The target was a PAAR repeat-containing protein from Pseudomonadota.

Target sequence: MKSVVRLGDTTDHGGSVIESIPHTNLNGKPMAGKGNLVMCPLCKGPFPIVEGSSTYSVNGVAVALDGMKTACGASLIASGSRASVHR

Starting nanobody, numbered sequentially along the chain: QVQLQESGGGLVQAGGSLRLSCTTSGRIFDIIAISWFRQAPGEEREFVGAISLKNSISDYADSVKGRFTISRDNAKNTFYLQMNSLKTEDTAVYYCAAIDREEYDYGRPYHYWGQGTQVTVSS

Computed backbone of the complex, before any changes:
């Protein structure tokens, strides 16, 4: 079971999610998915999320989960919510 | 093609403020983020901050966080870098750059760059 990544969540590179899936809301913040941008200060710029759930998509976008990677190799850290994807 | 043009650079005293502009033109449909970089003489280009176009969410390098703000003027295809509490170490040529949704390169996602605008902060 993995927590869903949302706008503003961080990475293990000290970065943050700066883009989300349109028209979504999970406990007050929109969800993020594959292709959404993450700012990475270590790697000097924004990078897309390159992984997403194989079983959960919203509006055609695979939802990003805790531990999934960005293009610069950072791992997403789902924080602030206890919402999880059981699939 | 997308074209980017920076403006608003100049000479300012330490502690002062300056607002830079990045005007975009051309085929901006594929652009998903605008970033600001800076480069002082003899140094590598340094990331300053970025804003996502879809969400208008920005984040910044630690060296400028709390002092610099990126915003967008929806009436013009213009992005701003508001620089407050300027320090002499902020002296650099400032560039804006754009990320193309379909053409990112691993570790080098930017395909379009402005020509830069000089900011000089004197003590």
């Amino acid at each position: 079971m993995k927590s869903v990544v949302r706008l503003g969540d961080t990475t293990d590179h000290g970065g943050s999610v700066i883009e989300s899936i349109p028209h979504t809301n999970l406990n007050g913040k929109p969800m993020a998915g594959k292709g959404n941008l993450v700012m990475c200060p270590l790697c000097k710029g924004p990078f897309p999320i390159v992984e997403g759930s194989s079983t959960y998509s919203v509006n055609g976008v695979a939802v990003a989960l805790d531990g999934m990677k960005t293009a610069c190799g950072a791992s997403l850290i789902a924080s602030g919510s206890r919402a999880s994807v059981h699939r | 093609q997308v074209q980017l043009q920076e403006s608003g650079g100049g000479l300012v005293q330490a502690g002062g403020s300056l607002r830079l502009s990045c005007t975009t033109s051309g085929r901006i449909f594929d652009i998903i983020a605008i970033s600001w970089f800076r480069q002082a003489p003899g140094e590598e280009r340094e990331f300053v901050g970025a804003i996502s176009l879809k969400n208008s969410i920005s984040d910044y390098a630690d060296s400028v966080k709390g002092r610099f703000t990126i915003s967008r003027d929806n009436a013009k295809n213009t992005f701003y870098l508001q620089m407050n509490s300027l320090k002499t170490e902020d002296t650099a040529v400032y560039y804006c750059a754009a990320i193309d949704r379909e053409e990112y390169d691993y570790g080098r996602p930017y395909h379009y760059w402005g020509q830069g605008t000089q900011v000089t902060v004197s003590s």

All structures and effects described here were predicted by a structural model, and none was verified by measurement.

## Mutant 1: S35G and K54L

With the binder mutations S35G in CDR1 and K54L in CDR2, interaction with the target was predicted to be disfavoured. The pair removed a hydroxyl and a positive charge. Neither the mutant nor the parent sequence (the best design so far) could be placed reliably on the target, so contacts offered no explanation.

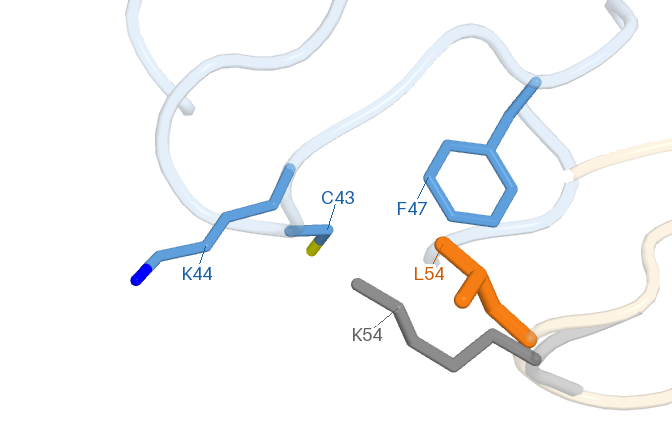
K54L near target C43, K44 and F47, with the old binder laid onto the new pose (old side chain gray, new orange, target blue). These views use one predicted model apiece and draw its polar contacts as dashes; only those that persist from model to model count as bonds in the text.

## Mutant 2: N55T

Weaker binding was computed for N55T in CDR2. Threonine kept the position polar but exchanged an amide for a branched side chain bearing a hydroxyl. The binding mode remained uncertain, and N55 was retained.

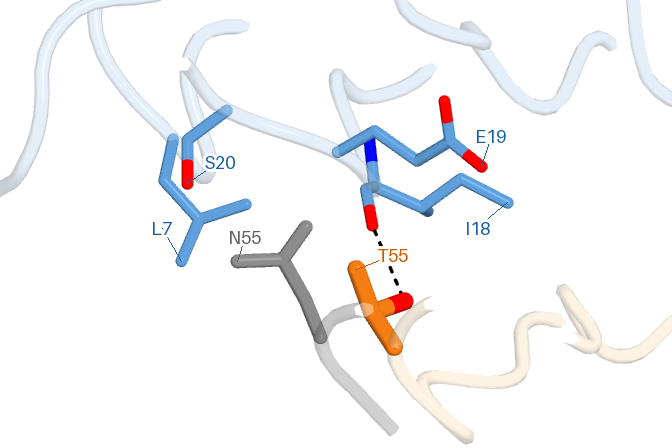
N55T with target L7, I18, E19 and S20.

## Mutant 3: Y104N

Predicted affinity after Y104N stood below that of the parent sequence. CDR3 lost a broad aromatic surface, although no dependable structure showed what the ring had touched. The mutation was discarded.

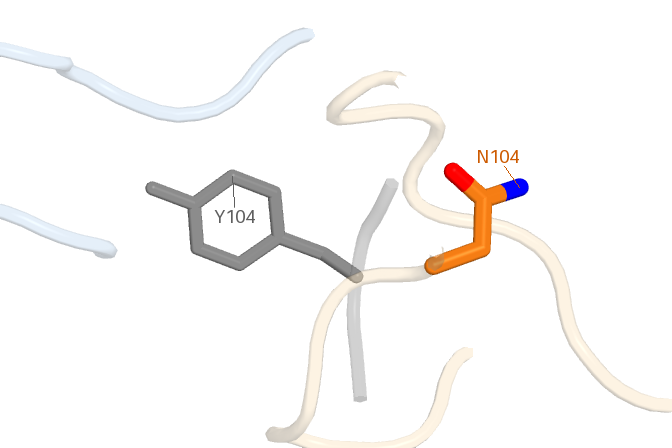
Y104N, with the old binder laid onto the new pose and no target residue close enough to draw.

## Mutant 4: I99Y

I99Y, also in CDR3, weakened the modelled interaction. A larger aromatic side chain replaced a branched aliphatic one without settling the binder's orientation, and isoleucine stayed.

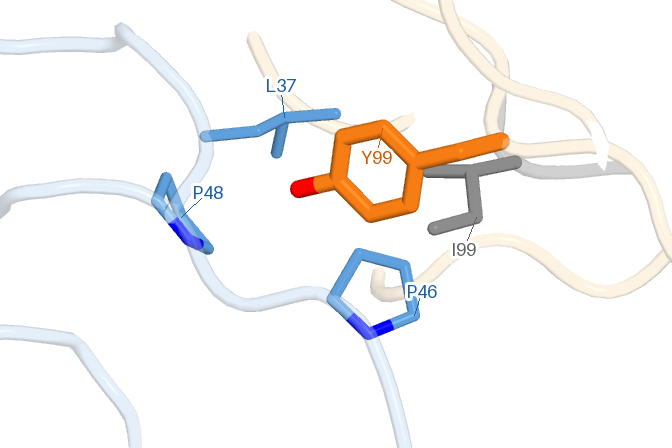
I99Y with target L37, P46 and P48.

## Mutant 5: N55Y

Under N55Y, binding was expected to be less favourable. A bulky ring thus fell short of asparagine in CDR2, as the small threonine had, and no reliable contacts indicated why. The parent sequence was kept.

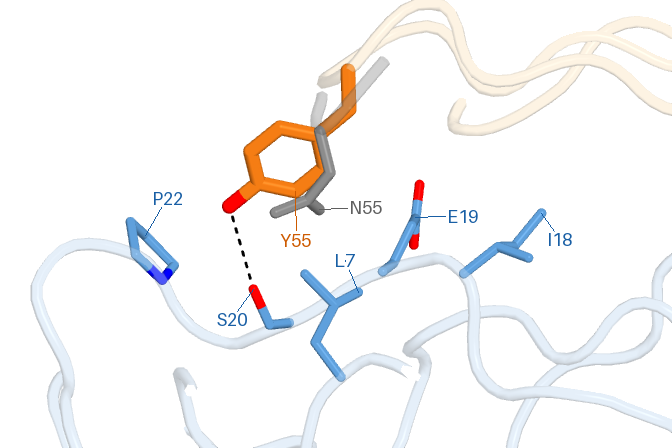
N55Y with target L7, I18, E19, S20 and P22.

## Mutant 6: I57M

The computation for I57M gave weaker binding. Methionine preserved the hydrophobic character of this CDR2 position in a longer, more flexible form, but the complex remained ill defined and the mutation was dropped.

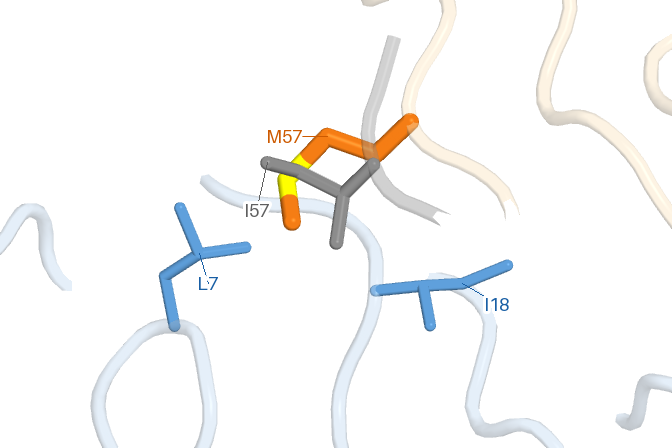
I57M with target L7 and I18.

## Mutant 7: I57V

Modelled affinity after I57V fell below that of the parent sequence, which was retained. Valine kept the branching of isoleucine and was only one carbon smaller, but the placement was too uncertain to tie the loss to a contact.

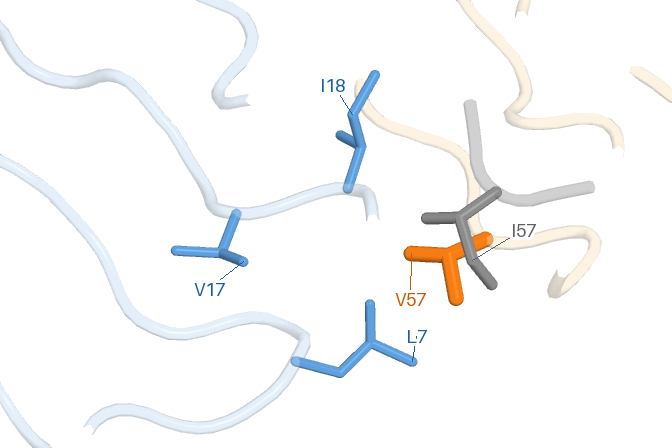
I57V with target L7, V17 and I18.

## Mutant 8: S35Y and Y104V

Together, S35Y and Y104V weakened the predicted interaction. CDR1 gained an aromatic ring while CDR3 lost one. No trustworthy binding mode emerged, the two effects could not be separated, and neither mutation was kept.

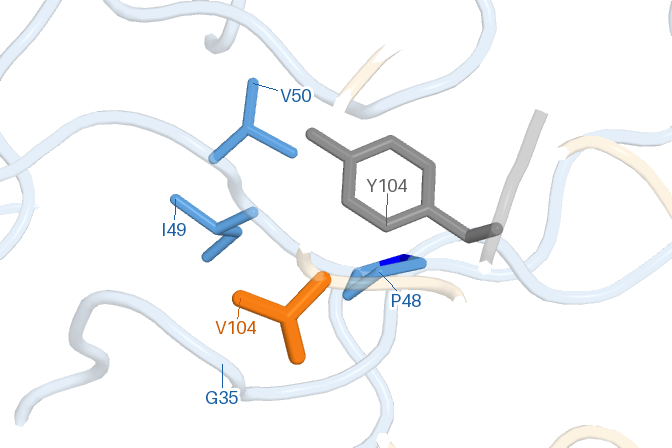
Y104V near target G35, P48, I49 and V50, with the old binder laid onto the new pose.

## Mutant 9: I57T

With I57T, association was predicted to be disfavoured. The parent's isoleucine had now outperformed flexible, smaller and polar replacements and stayed in place, though the interface was still unresolved.

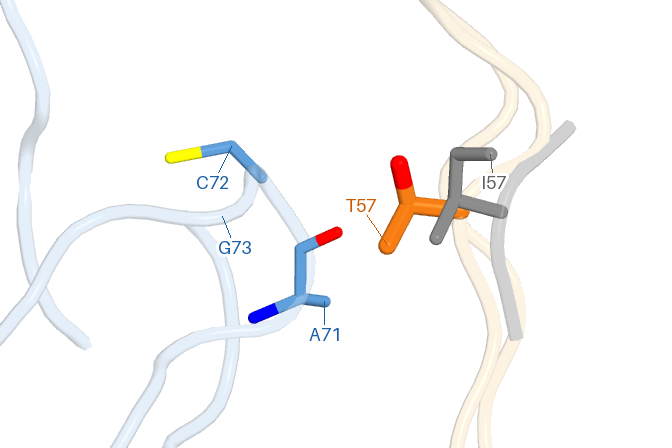
I57T near target A71, C72 and G73, with the old binder laid onto the new pose.

## Mutant 10: S35M

Weaker binding was computed for S35M. Substituting a long hydrophobic side chain for the small CDR1 serine left the binder's position in doubt, and the mutant was set aside.

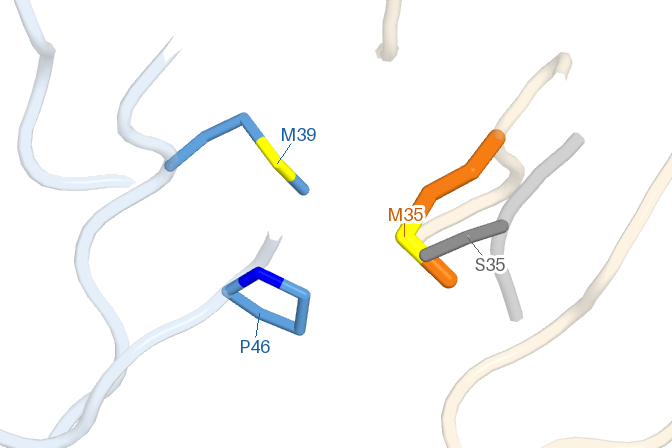
S35M with target M39 and P46.

## Mutant 11: S35P

Predicted affinity after S35P stood above that of the parent sequence. The binder now adopted a well-defined position, in which its P35 rested against target P46. Proline offers a compact nonpolar ring and restricts the backbone. Either property might explain why it helped where the longer, flexible methionine had not. This mutant became the parent sequence.

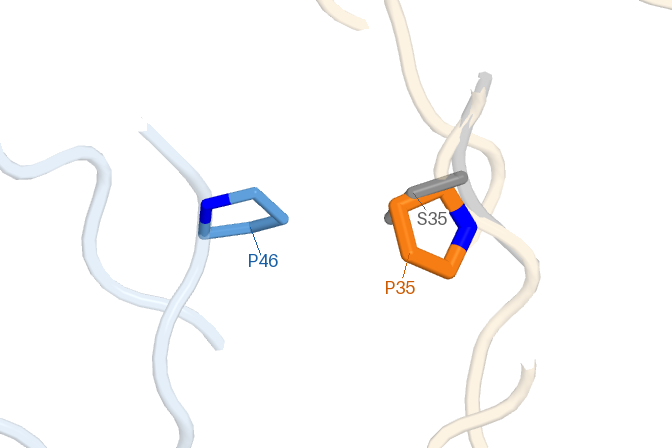
S35P near target P46, with the old binder laid onto the new pose.

## Mutant 12: N55D

N55D weakened the modelled interaction. In the parent sequence, binder N55 lay against target E19 and hydrogen-bonded both to that residue and to the backbone of target S20. The mutant could no longer be placed with confidence. Aspartate lacks the amide donor and would bring a negative charge near E19, which probably made it a poor fit for this arrangement. N55 was retained.

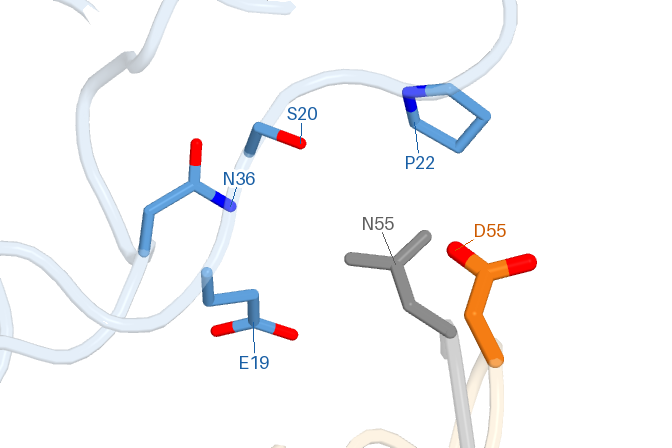
N55D near target E19, S20, P22 and N36, with the mutant laid onto the earlier pose.

## Mutant 13: D30S and K54R

Under D30S and K54R, interaction with the target was predicted to be strongly favoured. Position 30 in CDR1 made no persistent contact as either residue. In CDR2, K54 had only grazed target V61, whereas R54 lay against target E19. Arginine's broad, positively charged end plausibly suited that acidic neighbour, although no salt bridge was identified. Removing the charge of D30 might also have helped, so the gain could not be assigned to either mutation alone. Both were carried forward.

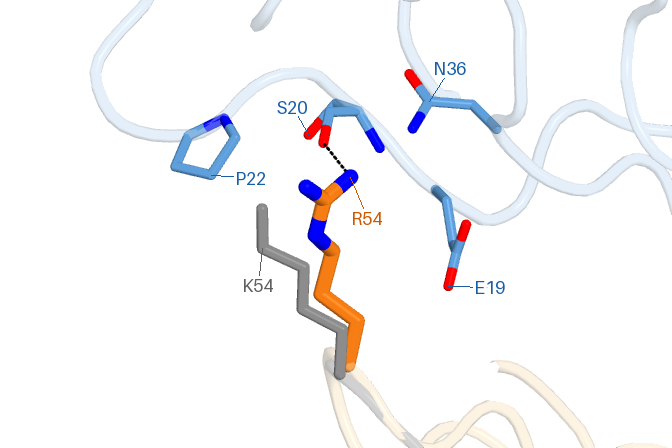
K54R near target E19, S20, P22 and N36, with the old binder laid onto the new pose.

## Mutant 14: A50V

Much tighter binding was computed for A50V in CDR2. Alanine had touched target P46, and valine kept that contact while also reaching target L37. Its additional methyl groups probably filled space against this hydrophobic patch on the target's strands. Elsewhere, binder Y106 gained a contact with target A71. The mutation joined the parent sequence.

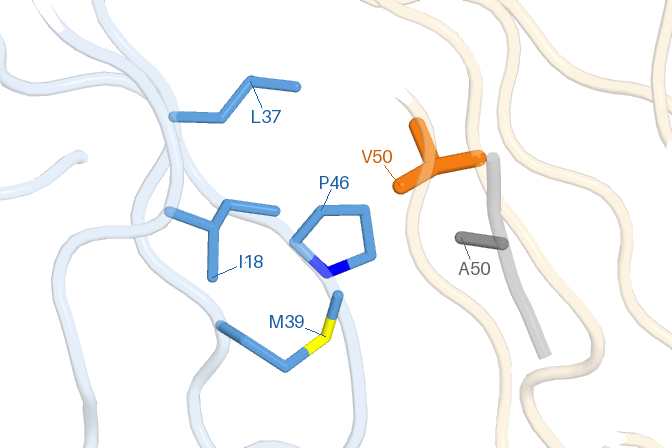
A50V with target I18, L37, M39 and P46.

## Mutant 15: N55D and H111Y

Expected affinity after N55D and H111Y stood about level with that of the parent sequence. Binder D55 lost asparagine's hydrogen bond to target E19 and its contact with P22. It still touched E19 and bonded to the S20 backbone, and it added a further hydrogen bond to S20 and contact with target L7. In CDR3, H111 had made no lasting contact, while Y111 brushed target P46.

The binder also shifted. Its I32 moved from target P48 to L37, its F47 met target K44, and its V50 reached target I18, while its A33 and P35 parted from target L37 and P46, respectively. This rearrangement may have accommodated the aspartate that had been unfavourable earlier, but the roles of H111Y and the newer parent sequence could not be distinguished. Neither mutation was kept.

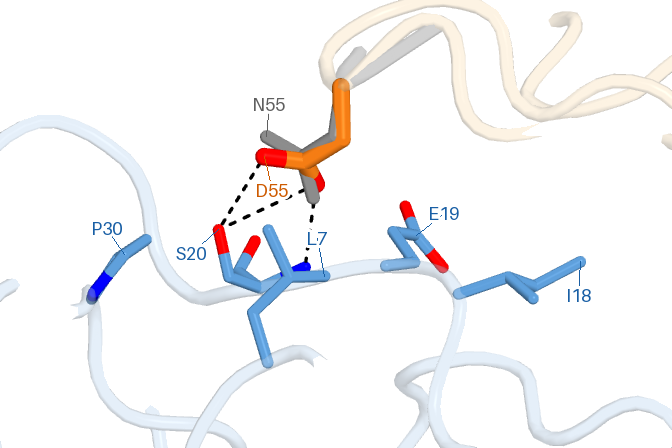
N55D near target L7, I18, E19, S20 and P30, with the old binder laid onto the new pose.

## Mutant 16: I99Y and P109L

The CDR3 pair I99Y and P109L greatly weakened the predicted interaction. Binder I99 had sat against target P46 and P48, and binder P109 against target F47 and A71, whereas the mutant had no reliable binding mode. The larger side chains may have crowded a close-fitting surface, and losing proline may have loosened the loop. I99Y had been unfavourable alone in the starting sequence, but its share of this loss was unknown. Both were discarded.

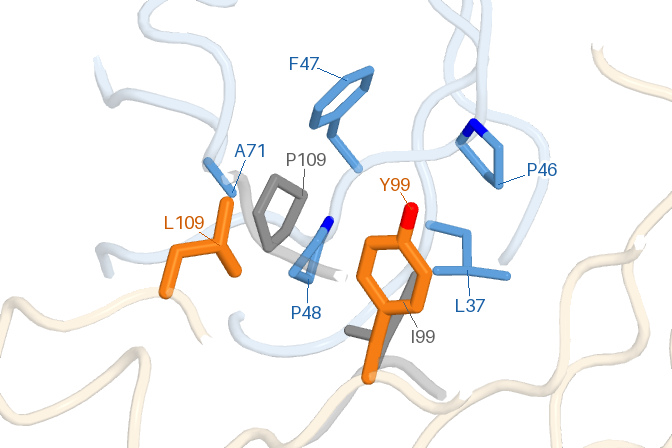
I99Y and P109L near target L37, P46, F47, P48 and A71, with the mutant laid onto the earlier pose.

## Mutant 17: P35S

With the reversion P35S, binding was predicted to be disfavoured. Serine made only glancing contact with target P46, against which proline had packed, and binder Y110 lost its contact with target F47. Proline therefore appeared to contribute even alongside the later mutations, and it was retained.

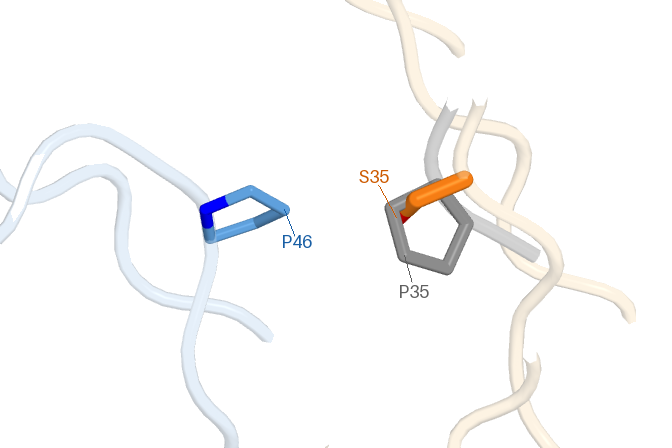
P35S with target P46.

## The final design and the target's preferences

The best design was mutant 14, which carried D30S, S35P, A50V and K54R. It had a confidently modelled interface and was predicted to bind far better than the starting nanobody.

Final sequence: QVQLQESGGGLVQAGGSLRLSCTTSGRIFSIIAIPWFRQAPGEEREFVGVISLRNSISDYADSVKGRFTISRDNAKNTFYLQMNSLKTEDTAVYYCAAIDREEYDYGRPYHYWGQGTQVTVSS

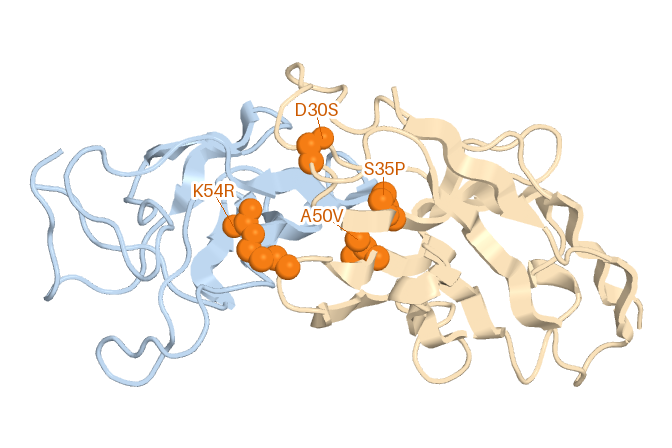
The whole final complex, with the target in pale blue, the binder in pale orange and the side chains that differ from the start as orange spheres.

The predictions favoured compact nonpolar side chains against the target strand surface formed by L37, P46, F47 and P48. Binder P35 and V50 had the clearest support, each from a single mutation. Binder I32, A33, F47, I99, P109 and Y110 also covered this patch, with Y110 hydrogen-bonding to the backbone of target P46.

Around target E19, the preference was for neutral hydrogen-bond donors, supplied by binder S52 and N55, with I57 packed against target I18 and E19. Binder R54 was favoured jointly with S30, although neither figured among the final interface contacts. Further along, binder Y104 and Y106 laid aromatic side chains against target V50, and binder G107 formed a backbone hydrogen bond with target A71. The framework residue E44 made a salt bridge with target K44. Of these last positions, only 104 was tested.

The predictions argued against serine or methionine at binder position 35, threonine or tyrosine at 55, and the replacements tried for I57 and Y104. Aspartate at 55 was at best neutral, and then only alongside H111Y in a shifted complex. Added bulk in CDR3 was disfavoured at position 99, and strongly so when 99 and 109 were enlarged together.